Substitutions in a minibinder against a PadR family regulator

The target, a PadR family transcriptional regulator from Panacibacter: MDIQNTQSQMRKGVLEFCILSVIRQGEVYPSDIVEQMKSANLQILEGTLYPLLTRLKNAGLLTYRWVESNSGPPRKYFLMTDKGIEFYGELERTWKELADAVHALTQPNHNENETPTLTK

The starting minibinder, 89 residues long: DDDDDDDDDGAGSSPNGRAFRRAMKALIKRFYREVKRIRREGSGDAKRRLRRLLRRFERQARRLARAYGLPLPYRYVQFVDYIRELIAQ

In silico complex, binder last:
Amino acid sequence: MDIQNTQSQMRKGVLEFCILSVIRQGEVYPSDIVEQMKSANLQILEGTLYPLLTRLKNAGLLTYRWVESNSGPPRKYFLMTDKGIEFYGELERTWKELADAVHALTQPNHNENETPTLTK
Amino acid sequence: DDDDDDDDDGAGSSPNGRAFRRAMKALIKRFYREVKRIRREGSGDAKRRLRRLLRRFERQARRLARAYGLPLPYRYVQFVDYIRELIAQ
């Protein structure tokens, strides 16, 4: 059983939500996403990011616009559609519920002996 | 101001990866000059010339990626999309 594969699968479900959270804050260029994810210790490869952005765009959750660059061709900046914002809100709710459940289930077993005498 | 508006290279990449991205950026800049020239001239065969240019760029970019042993970067995908959108106008 490969620990690295298990760790990768554990992170997979959270990475998409985090990427959407970055885009929710304002339009971004893909390298900005990579940089922000890295600064939060959730490194993602560009090769993984680009297919994801394309999929989200094709699903109508993201759109893009061309922004002029100082020294080259225009850059494609991604932003959320109204549908994407609504979708993100549902994911945010789900994440809060999941985080609470994970926290409750991963605490030490100290609660088993917590209430020897409680009554007044 | 030519090449410094944000951090396009990504963080933590290897020296080989940085060299590849610089070479790809330079390739894109060369082809972008040709794209602008075709658009400025505005000839009746502009779309045909852009399609030919796109095929030539794709070939050279793939050759460059193979030489470095690295995948084509997002900068490549973005530039291809830009040219295709110009052709579709």

The site spans the target's helical Pro30, Glu46 and Tyr50, strand residues Tyr64, Trp66, Arg75 and Lys76, and loop residues including Tyr29, Gly72, Pro73 and Pro74. The binder meets it mainly through helix 3, which carries Tyr74, Gln78, Phe79, Asp81, Tyr82 and Glu85. Its helix 1 contributes Ile28 and Tyr32, and its acidic N-terminal tail reaches the target's Arg75.

All structures here, and every gain, loss or tie, are computed rather than measured. Each mutant is built on, and compared with, the best design so far, called the incumbent.

Mutant 1. D1L leaves the predicted stability of the complex about the same. Neither aspartate nor leucine at the tip of the binder's tail holds a steady contact. Elsewhere, the binder's Tyr74 loses touch with the target's Tyr29, at no evident cost.

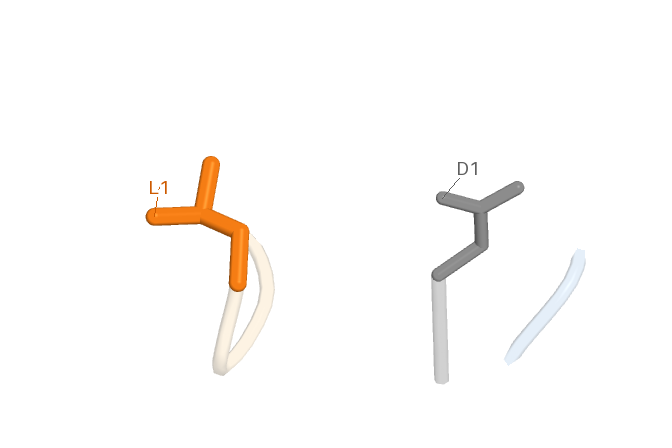
D1L, with the old side chain gray and the new one orange; target residues, blue in the close-ups, are too distant to appear. These views use one predicted model apiece and draw its polar contacts as dashes; some don't hold up in repeat predictions, and the text doesn't count them.

Mutant 2. With D5N, the binder is predicted to hold the target much as the incumbent does. The tail's Asp5 forms a salt bridge with the target's Arg75, while neutral asparagine makes no lasting contact. An exposed ion pair on a flexible tail may simply be worth little.

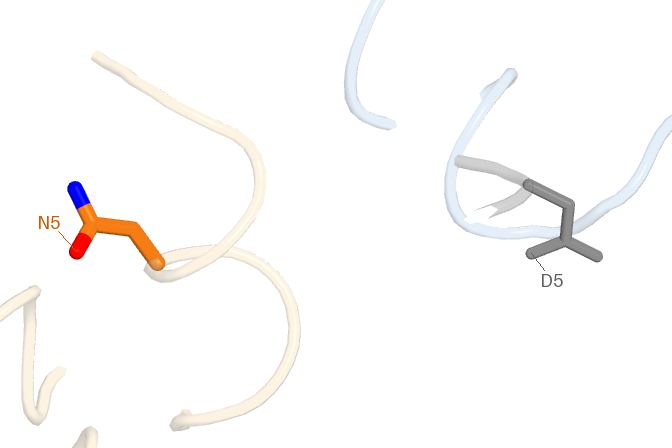
D5N, with the old binder overlaid on the new pose and no target residue in range.

Mutant 3. As for P73A, modelled binding ends up about as before. The binder's loop residue Pro73 only grazes the target's Glu46 and Tyr50, so alanine, which loses these contacts, has little to give up.

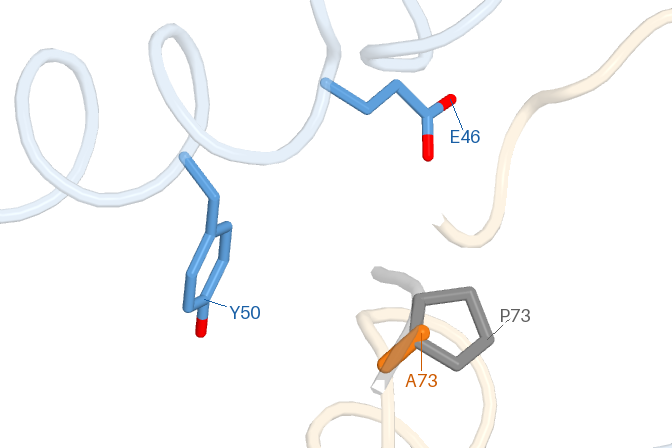
P73A beside the target's Glu46 and Tyr50.

Mutant 4. D81N is predicted to destabilize the complex greatly. Asp81, on the binder's helix 3, lies against the target's Trp66 and forms a salt bridge with its Lys76. Asparagine keeps the size but removes the charge, suggesting that this ion pair matters. The mutant cannot be placed reliably, however, so its contacts are unknown.

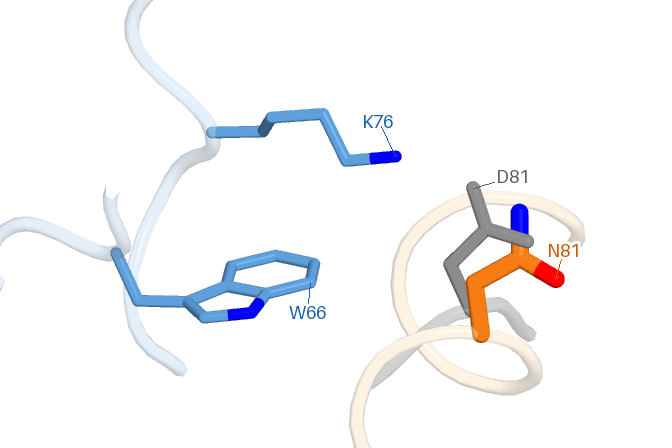
D81N with the target's Trp66 and Lys76.

Mutant 5. E85D gives tighter predicted binding and becomes the incumbent. On helix 3, both acids hydrogen-bond to the target's Tyr64 and Trp66 and rest against Trp66. The pose shifts, and one possibility is that the shorter, less flexible aspartate makes the same bonds with the helix better seated.

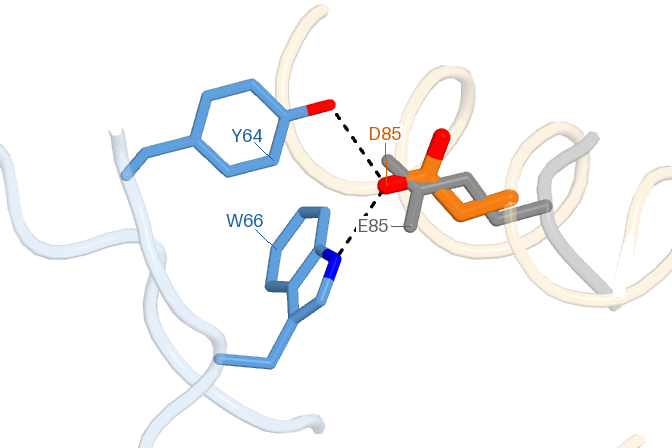
E85D with the target's Tyr64 and Trp66.

Mutant 6. With D81W, the binder is expected to bind far worse. In the incumbent, Asp81 now hydrogen-bonds to the target's Tyr50 as well as engaging Trp66 and Lys76. Tryptophan adds bulk and cannot form the salt bridge. Again no trustworthy pose emerges, but lost charge is the feature shared with D81N.

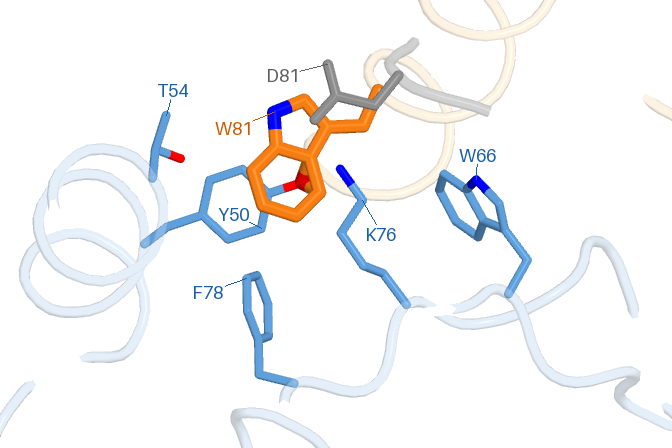
D81W among the target's Tyr50, Thr54, Trp66, Lys76 and Phe78.

Mutant 7. R75K leaves the modelled complex about as stable as before. The binder's Arg75, on helix 3, has no steady partner in the incumbent. Lysine brings its positive charge near the target's own Arg75, without an apparent penalty.

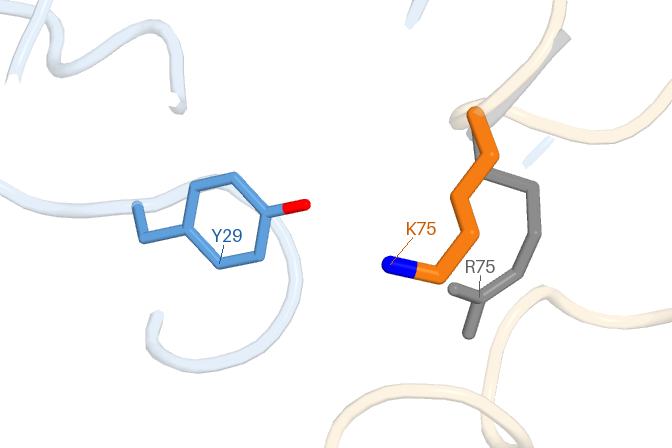
R75K near the target's Tyr29.

Mutant 8. R75K and V77M together tighten predicted binding, and both pass into the new incumbent. Binder position 75 makes no steady contact either way. Nearby on helix 3, methionine replaces valine against the target's Tyr50, where its longer, pliable side chain may fit the ring better. Since R75K alone is neutral, V77M is the likelier cause, though it is not tested alone.

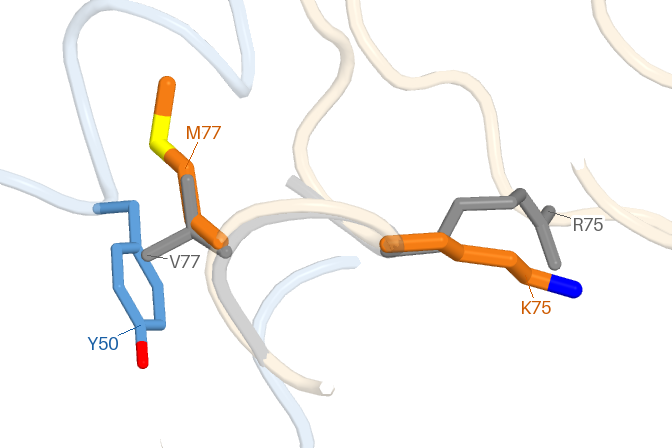
V77M and R75K, with the target's Tyr50.

Mutant 9. As for D85M, predicted binding ends up worse. The binder's Asp85 touches and hydrogen-bonds to both Tyr64 and Trp66 of the target, whereas methionine only leans on Trp66. These aromatic residues offer a hydroxyl and an indole NH, which probably favor a carboxylate over a hydrophobic partner.

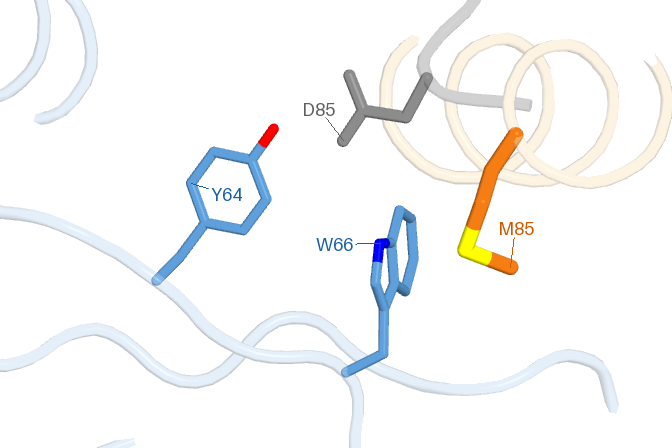
D85M with the target's Tyr64 and Trp66.

Mutant 10. D7L with Q78R is predicted to destabilize the complex. On helix 3, arginine loses Gln78's hydrogen bond to the backbone of the target's Lys76 and puts positive charge near the target's Arg75. The pose shifts, and the binder's Tyr74 leaves the target's Tyr29. In the tail, Leu7 gains contacts with the target's Ser31, Val34 and Glu46, and Asp4 hydrogen-bonds to that serine. Repulsion is a plausible cause, but the two substitutions cannot be separated.

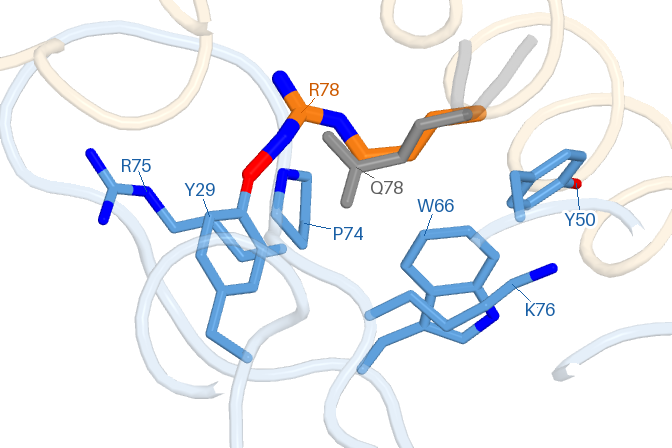
Q78R among the target's Tyr29, Tyr50, Trp66, Pro74, Arg75 and Lys76.

Mutant 11. With D7A and D85E, the modelled binder holds the target more loosely. In the tail, Ala7 brushes the target's Ser31, where aspartate had no steady contact. Glu85 keeps the same interactions with the target's Tyr64 and Trp66, so the contacts do not explain the loss. It agrees with the earlier preference for aspartate at 85, although D7A may contribute.

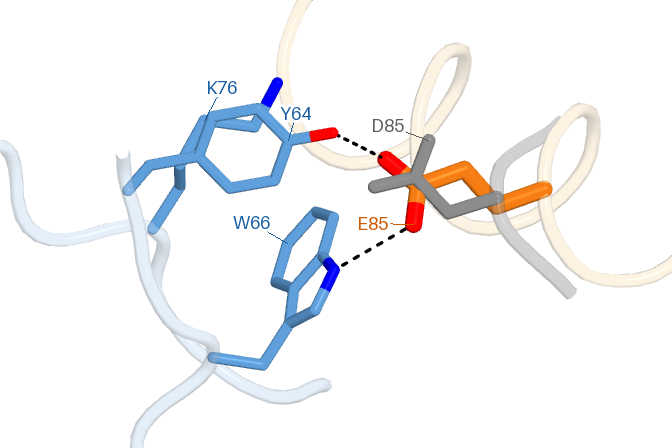
D85E with the target's Tyr64, Trp66 and Lys76.

Mutant 12. As for D9Y, the binder is expected to bind about as well as before. Asp9, in its tail, only skims the target's Glu46, and tyrosine finds no steady partner for its ring.

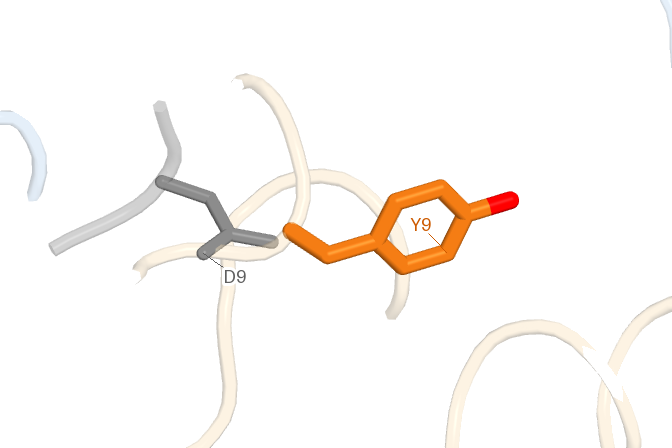
D9Y, with the old binder overlaid on the new pose and no target residue near enough to draw.

Mutant 13. Y32R with Q78Y leaves predicted stability about level. On helix 1, Tyr32 covers the target's Gly72, Pro73 and Pro74, while arginine touches only Pro73. Tyr78 keeps the backbone hydrogen bond to the target's Lys76, adds one to its Pro74 and reaches its Tyr50. As the pose shifts, the binder's Arg39 pairs with the target's Glu68, the binder's Ile28 loses its contact, and its Tyr74 trades the target's Tyr29 and Pro30 for Glu46 and Gly47. Gains and losses may cancel.

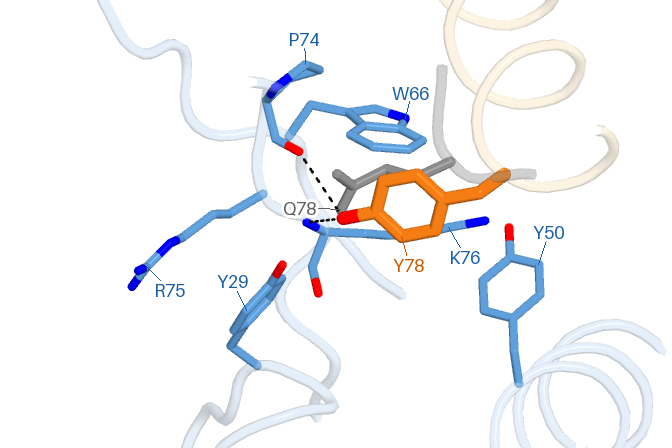
Q78Y among the target's Tyr29, Tyr50, Trp66, Pro74, Arg75 and Lys76.

Mutant 14. Q78E is predicted to bind more tightly and becomes the incumbent. Like glutamine, glutamate contacts the target's Trp66 and hydrogen-bonds to the backbone of its Lys76. It gives up contact with the target's Arg75 but now touches and hydrogen-bonds to its Tyr29. That bond, plus negative charge in a basic neighborhood, probably explains the gain.

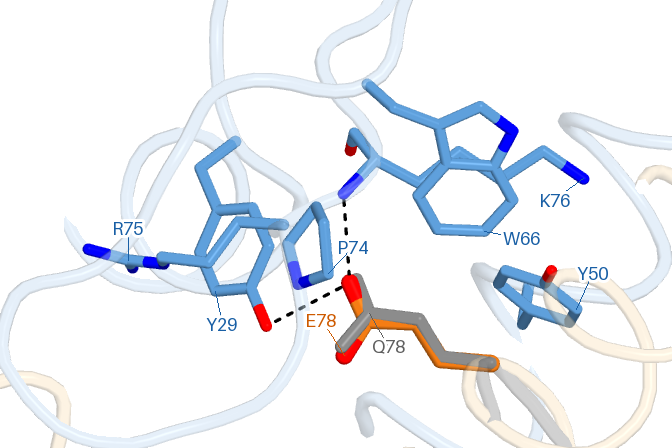
Q78E among the target's Tyr29, Tyr50, Trp66, Pro74, Arg75 and Lys76.

Mutant 15. As for D8H, computed binding is essentially unchanged. Neither side chain at this position in the binder's tail settles against the target.

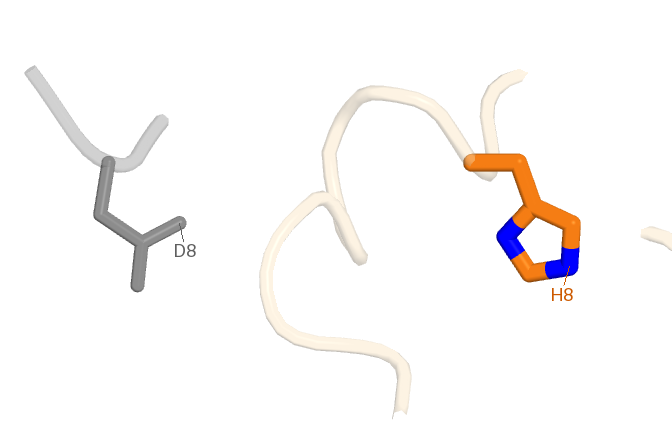
D8H, with the old binder overlaid on the new pose and no target residue close by.

Mutant 16. D85I is predicted to destabilize the complex severely. Isoleucine touches the target's Trp66 but loses aspartate's hydrogen bonds to it and to Tyr64. A new bond from the binder's Tyr74 to the backbone of the target's Lys76 does not compensate. As with methionine, the lost polar bonds are the likely cause, and a rigid, branched shape may add to the cost.

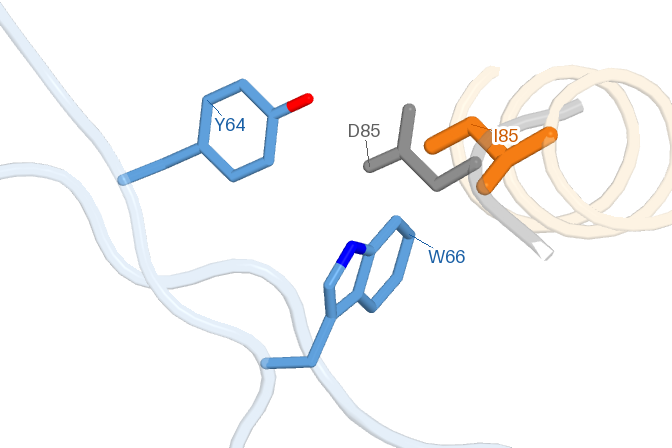
D85I with the target's Tyr64 and Trp66.

The best design overall is mutant 14, which carries R75K, V77M, Q78E and E85D. Its interface is modelled with confidence, and it is predicted to bind far better than the starting design.

Its sequence: DDDDDDDDDGAGSSPNGRAFRRAMKALIKRFYREVKRIRREGSGDAKRRLRRLLRRFERQARRLARAYGLPLPYKYMEFVDYIRDLIAQ

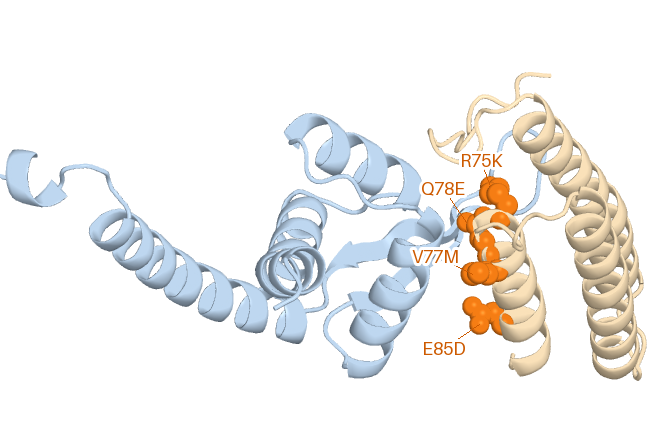
The final complex, with the target pale blue, the binder pale orange and the substituted side chains as orange spheres.

The predictions favor three acidic residues along the binder's helix 3. Glu78 hydrogen-bonds to the target's Tyr29 and Lys76 backbone, Asp81 engages its Tyr50 and Lys76, and Asp85 bonds to its Tyr64 and Trp66, with the shorter acid preferred there.

Around these, the models favor nonpolar and aromatic contact. The binder's Met77 meets the target's Tyr50, its Tyr74 covers Tyr29, Pro30 and Tyr50, and its Tyr82 lies against Trp66 and Pro74. Its Ile28, Tyr32 and Phe79 surround the target's Pro73. None of these is varied alone, so their individual worth is less certain. The binder's Lys75 finishes hydrogen-bonded to the target's Tyr29, though it shows no benefit by itself.

The predictions argue against removing the charge at binder position 81, placing hydrophobic residues at 85 and, more tentatively, putting a positive charge at 78. Single substitutions in the tail make little predicted difference.